# Fitting a nanobody to a charged helical surface

A helical surface crowded with arginines and glutamates poses an awkward chemical problem: a binder side chain that approaches an opposite charge often approaches a like charge too. Such a surface, interspersed with methionine, tyrosine and leucine, is the site on our target, a DUF3040 domain-containing protein from Streptomyces albireticuli. All structures and binding effects here are computed estimates, not measurements.

Target sequence: MPSETPDEAIRRLEAERHMYSETFKNTDAGDPVTRAQLQQEMNSRTNEIQEIRADMAAGGDCLQRIVFLALAAGAGATAWWAPWPSWARLLLAVAAVGLLWIGAS

Starting nanobody: QVQLVESGGGLVQAGGSLRLSCVVSGSIDNYRQAGWYRQAPGKQRELVAAIPGIGMTAYVDSVKGRFTISKDNAKKTVYLQMNSLKPEDTADYFCNLNLKDRRYRPVWGQGTQVTVSS

The predicted pose of the binder on its target:
Amino acid sequence: MPSETPDEAIRRLEAERHMYSETFKNTDAGDPVTRAQLQQEMNSRTNEIQEIRADMAAGGDCLQRIVFLALAAGAGATAWWAPWPSWARLLLAVAAVGLLWIGAS
Amino acid sequence: QVQLVESGGGLVQAGGSLRLSCVVSGSIDNYRQAGWYRQAPGKQRELVAAIPGIGMTAYVDSVKGRFTISKDNAKKTVYLQMNSLKPEDTADYFCNLNLKDRRYRPVWGQGTQVTVSS
Repeated sequence: MPSETPDEAIRRLEAERHMYSETFKNTDAGDPVTRAQLQQEMNSRTNEIQEIRADMAAGGDCLQRIVFLALAAGAGATAWWAPWPSWARLLLAVAAVGLLWIGAS
Repeated sequence: QVQLVESGGGLVQAGGSLRLSCVVSGSIDNYRQAGWYRQAPGKQRELVAAIPGIGMTAYVDSVKGRFTISKDNAKKTVYLQMNSLKPEDTADYFCNLNLKDRRYRPVWGQGTQVTVSS
């Protein structure tokens, strides 16, 4: 039994949407019920594709947030362990806050 | 638990006909779509035909006019009538069923081989 990766699922859904789109083009404008049903099927496929892409992006966003938080922790640790003057500690603290902001957003 | 079992494949000469059946086991009252896909050796699986739960049918251009998809809700069976078969129709044919509560995760059958000789 074949399994699908997210990319394979997107390709399948795009093929289905395309087939319904071609059927829509060939459906007489005098049959608005069938055209509305076809539009619903196309919209459903588009929504499912967006959900798969959002799930993939959410995984990437999580990884990106982890990377930025690690960088901020490293900057903060550098500020605590090094004998920097007070103005340098402020600069490092501002940088760490910026990295946390980017990672948290 | 939904399972699909395809049958009806075999060897047929060009110009011949076959009728594939896909029997759905389990409790299923409102599926969103049933479809037939095929995969030739060394090629990607491709869509052939689909029938949404509302009964409308759709086909890809390469089979339009030759293949007919239908369903019998009482028998929980989806059919693919294949007429005027060509050697390029040779492939493993897979039934799939897209359930309303399993959006992008369809149920697939095991497949049935169709071989069209010239």

Numbering runs sequentially along each chain, without an antibody scheme. Mutations always belong to the binder, and target residues are marked as such. Each mutant is compared with the parent, the best design so far.

## Contacts around target Y20 and I52

Problem. Imagine a binder differing from the parent only by P52Y+Y59M+N98W+Y104F. How does its affinity compare?

Solution. Predicted affinity is lower. In the parent, P52 rests against target Y20 and E41, Y104 meets target I52 and D55, and Y59 and N98 only graze the surface. The mutant has no reliable modelled placement. Bulky rings at 52 and 98 may crowd the interface, but no single mutation can be blamed.

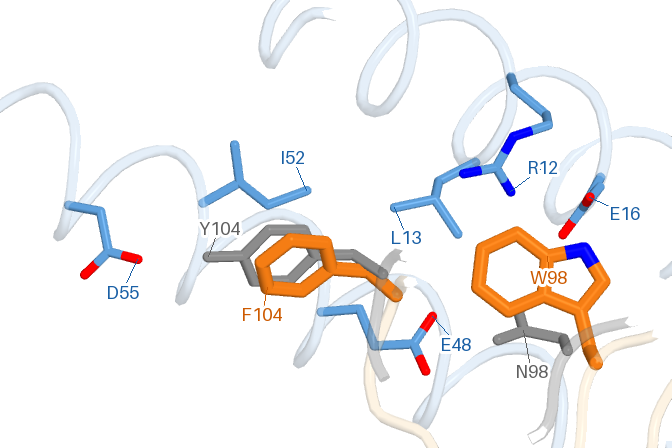
Y104F and N98W with target R12, E16, I52 and D55, showing old side chains in gray, new ones in orange and target residues in blue. Only one of the repeated predictions is pictured each time, with dashes for its possible hydrogen bonds; only those that persist from model to model count as bonds in the text.

Problem. Were the binder to carry Y104F alone, how would it fare?

Solution. It is predicted to match the parent, which stays. Y104 lies against target I52 and hydrogen-bonds to target D55, whereas F104, lacking the hydroxyl, leans on target E48. That hydrogen bond appears dispensable.

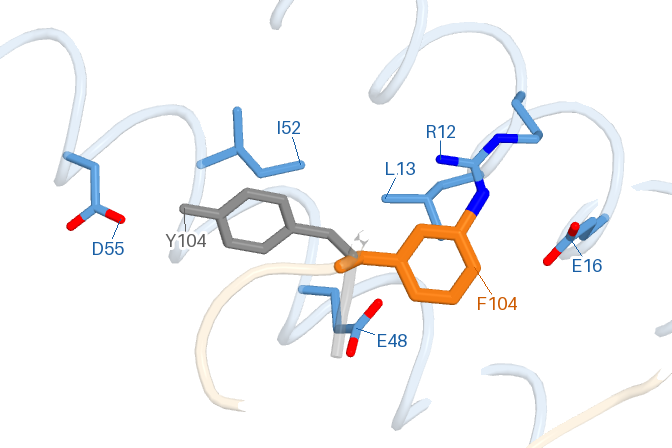
Y104F with target E48, I52 and D55.

Problem. Does Q33I reduce affinity?

Solution. Yes, predicted affinity falls. Q33 in CDR1 hydrogen-bonds to target E16, Y20 and R45, its amide being both donor and acceptor. Isoleucine's side chain can be neither, which probably explains why the mutant finds no dependable binding position.

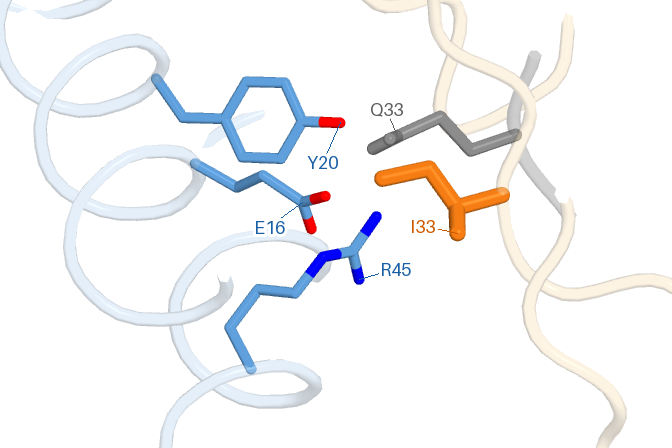
Q33I with target E16, Y20 and R45.

## CDR3 and the neighbouring loops

Problem. Imagine the parent with R103H+P106Y. How does its affinity compare?

Solution. Predicted affinity is roughly unchanged, and the parent stays. H103 gives up the salt bridge from R103 to target E51. P106 simply rests on target R12, while Y106 contacts and hydrogen-bonds to both target R12 and E16. The changes may offset each other, or both may matter little.

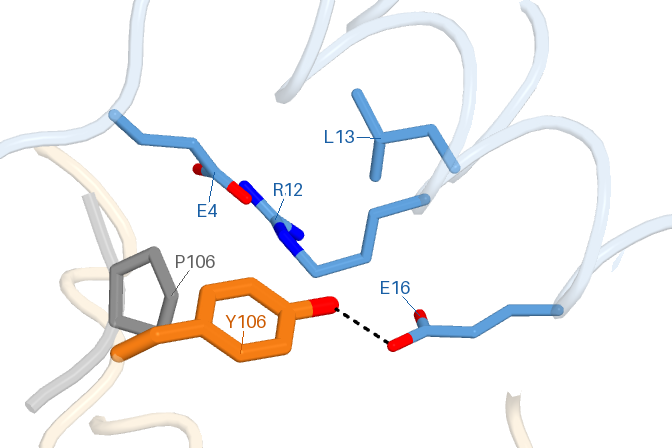
P106Y with target R12 and E16.

Problem. How would a binder carrying R103P fare?

Solution. The prediction puts it level with the parent, so it is not kept. Proline trades the salt bridge to target E51 for contact with target E48. In this parent, that bridge seems to contribute little.

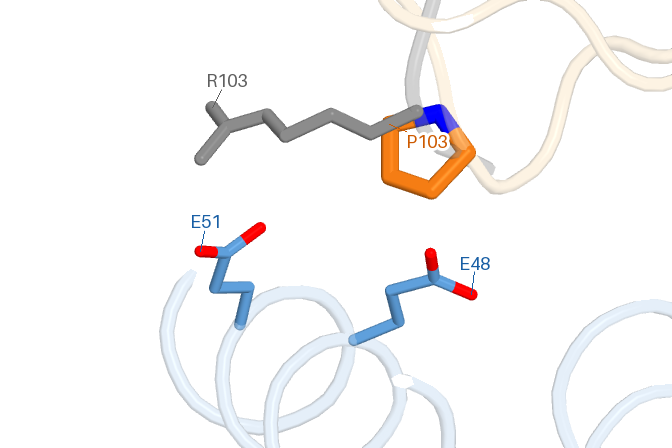
R103P with target E48 and E51.

Problem. Does N98E reduce affinity?

Solution. No, predicted affinity rises, and this mutant becomes the parent. N98 only brushes target R12, but E98 forms salt bridges with target R12 and R45. Pairing with these arginines apparently outweighs the nearby negative charge of target E16. Elsewhere, binder R102 gains a salt bridge to target E51, and binder R32 settles against target R45.

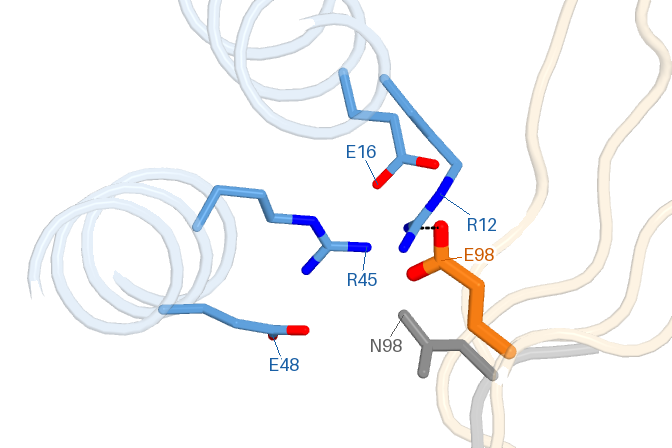
N98E with target R12, E16 and R45.

Problem. Imagine adding P52L+P106A. How does affinity compare?

Solution. Predicted affinity is higher, and both mutations are carried forward. In CDR2, L52 keeps proline's contact with target E41 and exchanges target Y20 for Q37. A106 touches target R12, as P106 does. Leucine's reach or a freer backbone might help, but the two contributions cannot be separated.

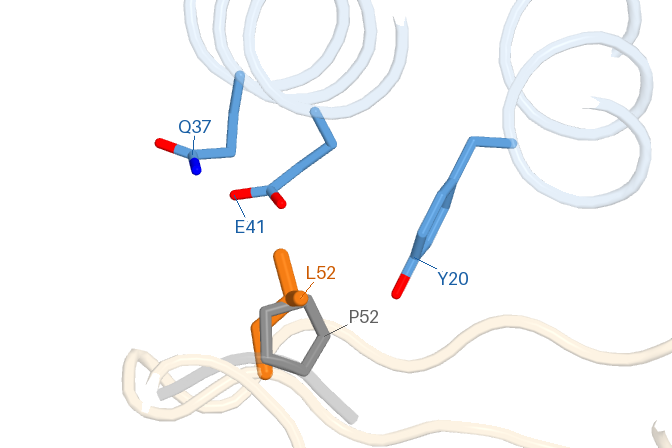
P52L with target Y20, Q37 and E41.

Problem. Were this parent to carry R103P, how would it fare?

Solution. Binding is predicted to be similar, and the parent stays. Here neither arginine nor proline holds a lasting contact with the target, so there seems little to lose.

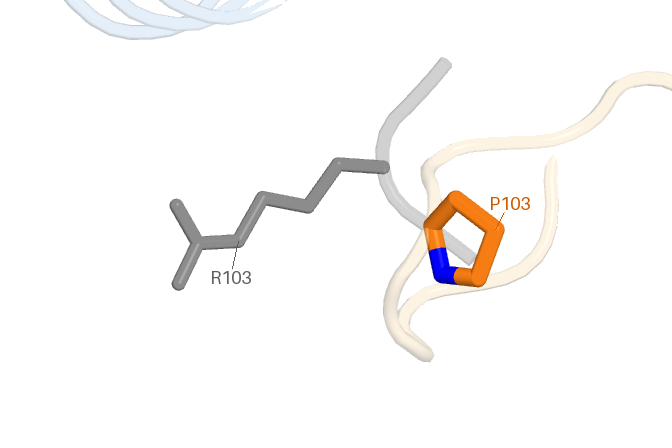
R103P, with the old binder overlaid on the new pose and no target residue near enough to draw.

## Around target R12 and R45

Problem. Does Q33E+Y59S+E98Q+A106S reduce affinity?

Solution. Yes, modelled affinity decreases. E33 keeps a hydrogen bond to target Y20 and pairs with target R45, but puts negative charge beside target E16. Q98 replaces glutamate's salt bridges with hydrogen bonds to target R12 and E16. S106 loosens the contact with target R12, and position 59 stays marginal. Relocating the charge is a plausible, though unisolated, cause.

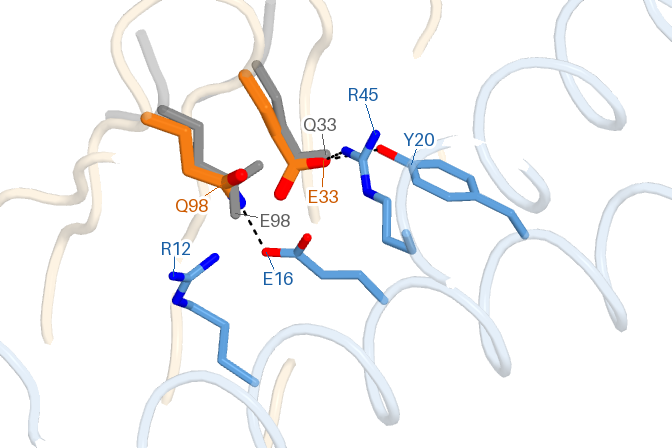
Q33E and E98Q with target R12, E16, Y20 and R45.

Problem. Imagine changing only Y104I. How does affinity compare?

Solution. Predicted affinity is comparable, so the parent stays. Y104 now hydrogen-bonds to target R12 through its backbone, while I104 makes no persistent contact. Binder R102 picks up contact with target E48, perhaps compensating.

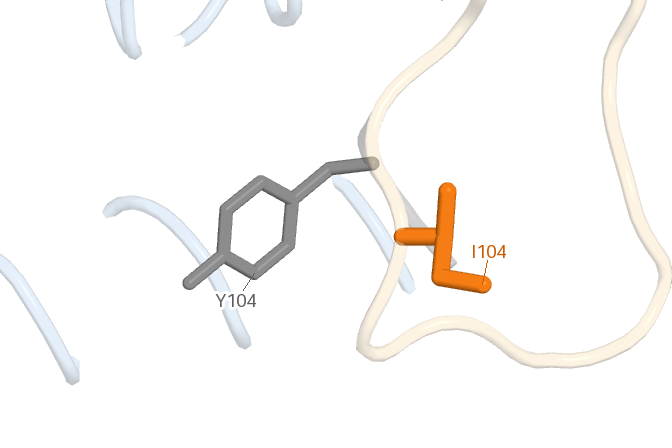
Y104I, with the old binder overlaid on the new pose and no target residue near enough to draw.

Problem. How would a binder with R32Q+Y59L fare?

Solution. It is predicted to do worse. Despite the like charges of target R12 and R45 nearby, binder R32 forms a salt bridge with target E48 and a hydrogen bond with target S44. The shorter, neutral Q32 keeps neither. Position 59 skims target M19 either way, making R32Q the likelier cause.

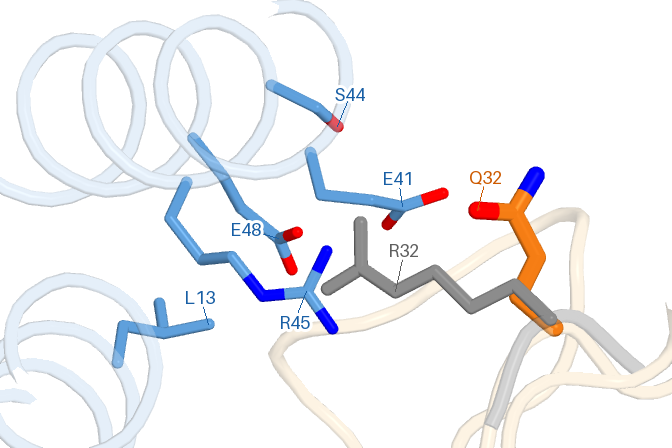
R32Q with target S44, R45 and E48.

## CDR2 and CDR3 across the helices

Problem. Does A58V+E98Y reduce affinity?

Solution. Yes, computed affinity drops. V58 retains alanine's contacts with target M19 and Y20 and adds target T23. Y98 lies against target R45 and hydrogen-bonds to target E48, but cannot replace the salt bridges to target R12 and R45. Losing that charge probably hurts, although valine may contribute.

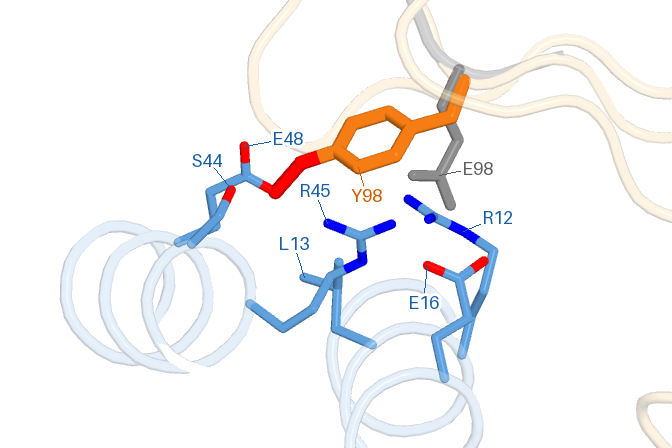
E98Y with target R12, R45 and E48.

Problem. Imagine the parent with I54S+M56L+Y104I+R105V. How does its affinity compare?

Solution. Predicted affinity is higher, and the whole set enters the parent. S54 turns a nonpolar contact with target Q37 into a hydrogen bond. L56 keeps target Q37 and L38 while swapping target Y20 for T34. I104 retains the backbone bond to target R12 and nestles against target L13, S44, R45 and E48, while position 105 stays peripheral.

Binder R103 also gains salt bridges to target E48 and D55, as binder R32 loses its bridge to target E48. Since Y104I alone makes no predicted difference in the same parent, the gain seems to need at least one of its companions.

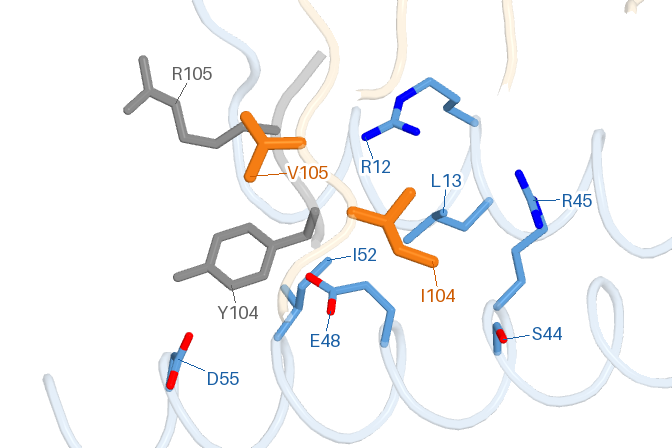
Y104I and R105V with target R12, L13, S44, R45 and E48.

Problem. Were the binder to carry V105D, how would it fare?

Solution. Predicted binding is weaker. Valine just grazes target R12, and aspartate just grazes target S3 and E4. However, binder R103 loses its bridge to target E48, which binder R32 regains, and I104 loses its backbone bond to target R12. The cost may therefore come from a shift in CDR3.

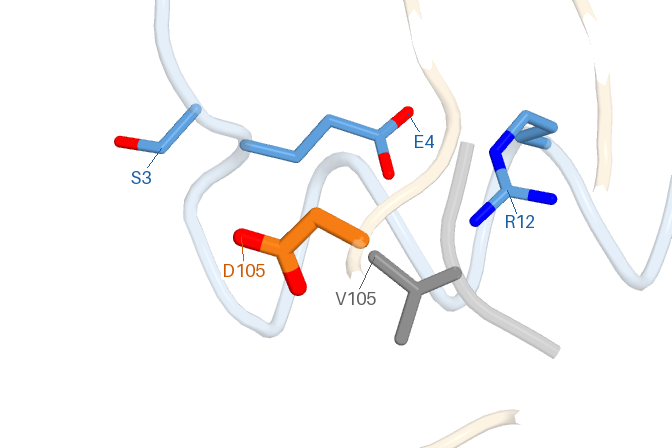
V105D with target S3, E4 and R12.

Problem. Does Q33L+A50N+A58T+R102K reduce affinity?

Solution. Yes, predicted affinity falls steeply. L33 forfeits the hydrogen bonds to target E16, Y20 and R45, and K102 fails to keep arginine's bridge to target E51. N50, larger than the marginal alanine, meets target M19 and hydrogen-bonds to target Y20, while T58 keeps the same neighbours. Q33L is a strong suspect given Q33I, though the blame may be shared.

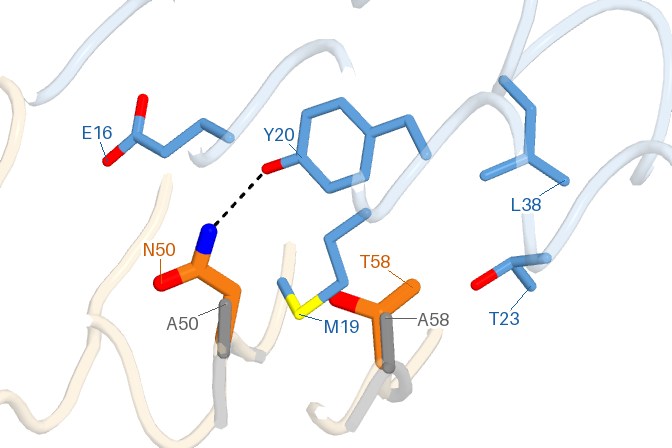
A58T and A50N with target M19, Y20 and T23.

## The acidic stripe from target E41 to D55

Problem. Imagine R103P in the present parent. How does affinity compare?

Solution. Predicted affinity is lower. R103 now forms salt bridges with target E48 and D55, whereas proline merely brushes target E48. A mutation tolerated in earlier parents becomes costly, apparently because the arginine is now better placed.

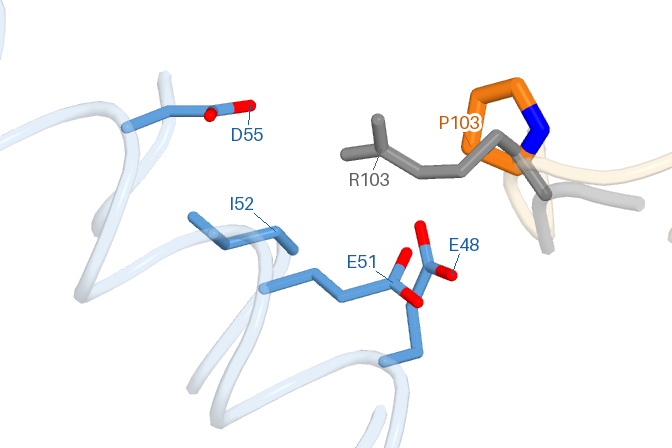
R103P with target E48 and D55.

Problem. How would a binder carrying T57A+R103P fare?

Solution. It is expected to bind less well. The bridges to target E48 and D55 disappear again, and A57 loses threonine's faint contact with target T23. R103P alone lowers predicted affinity, so little can be concluded about T57A.

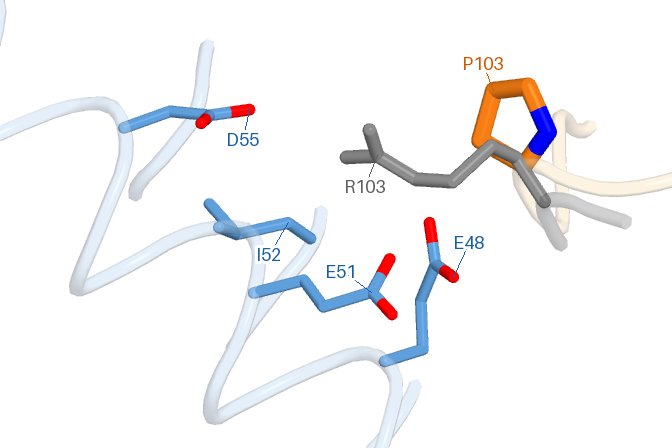
R103P with target E48, E51 and D55.

Problem. Does R102N reduce affinity?

Solution. Yes, predicted affinity decreases. The short, neutral asparagine loses the salt bridge to target E51. Binder R103 also lets go of target D55, and I104 of target L13, suggesting that R102 helps position the loop.

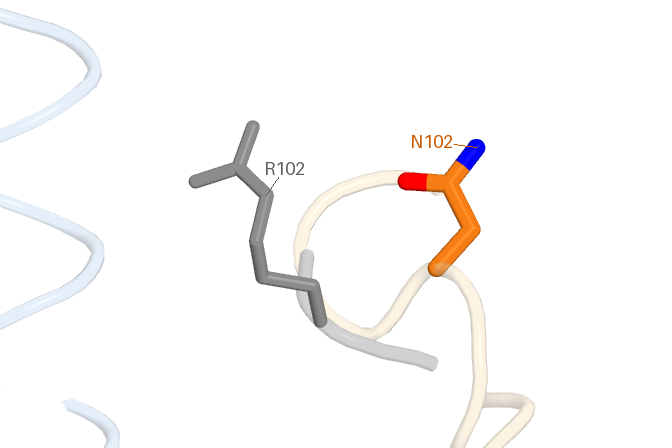
R102N, with the old binder overlaid on the new pose and no target residue near enough to draw.

Problem. Imagine the parent with R32K+S54V+L56S+R102G. How does its affinity compare?

Solution. Predicted affinity is far lower. K32 preserves the parent's salt bridge to target E41. V54 touches target Q37 without serine's hydrogen bond, while S56 bonds to that residue but abandons leucine's contacts with target T34 and L38. G102 loses target E51, which binder R103 takes up, and I104 and A106 detach from target R12. Several losses probably combine.

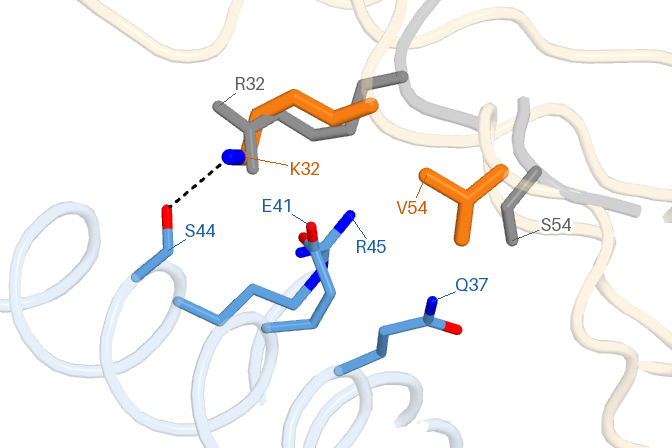
R32K and S54V with target Q37, E41 and R45.

## What this target wants from a binder

The best design carries P52L+I54S+M56L+N98E+Y104I+R105V+P106A. It is predicted to bind far better than the start, although its modelled interface is only moderately certain.

Final nanobody: QVQLVESGGGLVQAGGSLRLSCVVSGSIDNYRQAGWYRQAPGKQRELVAAILGSGLTAYVDSVKGRFTISKDNAKKTVYLQMNSLKPEDTADYFCNLELKDRRIVAVWGQGTQVTVSS

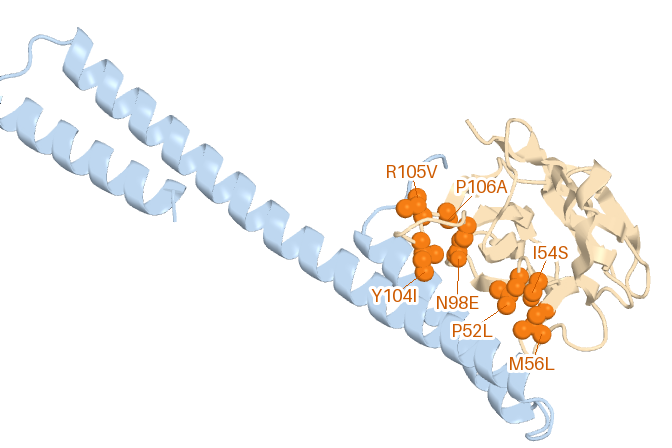
The final complex, with the target pale blue, the binder pale orange and side chains that differ from the start as orange spheres.

The predictions favor a polar centre: glutamine at binder position 33, hydrogen-bonding to target E16, Y20 and R45, and glutamate at 98, pairing with target R12 and R45. Along the acidic stripe they favor arginines at 102 and 103, reaching target E51, E48 and D55, and probably a positive charge at 32.

Around these, the favored design places leucines at 52 and 56 and a small hydrogen-bonding serine at 54 near target Q37. In CDR3 it has nonpolar I104, V105 and A106. These choices have support only as groups. Binder framework residues Y37, L47, V60 and W108 contact the helix bearing target R12, E16 and M19, but remain untested.

The predictions argue against nonpolar residues at 33, removing the charge at 98 or 102, aspartate at 105, and proline at 103 once that arginine is engaged. As position 103 shows, a mutation that looks harmless in one parent needs checking again whenever the loop around it changes.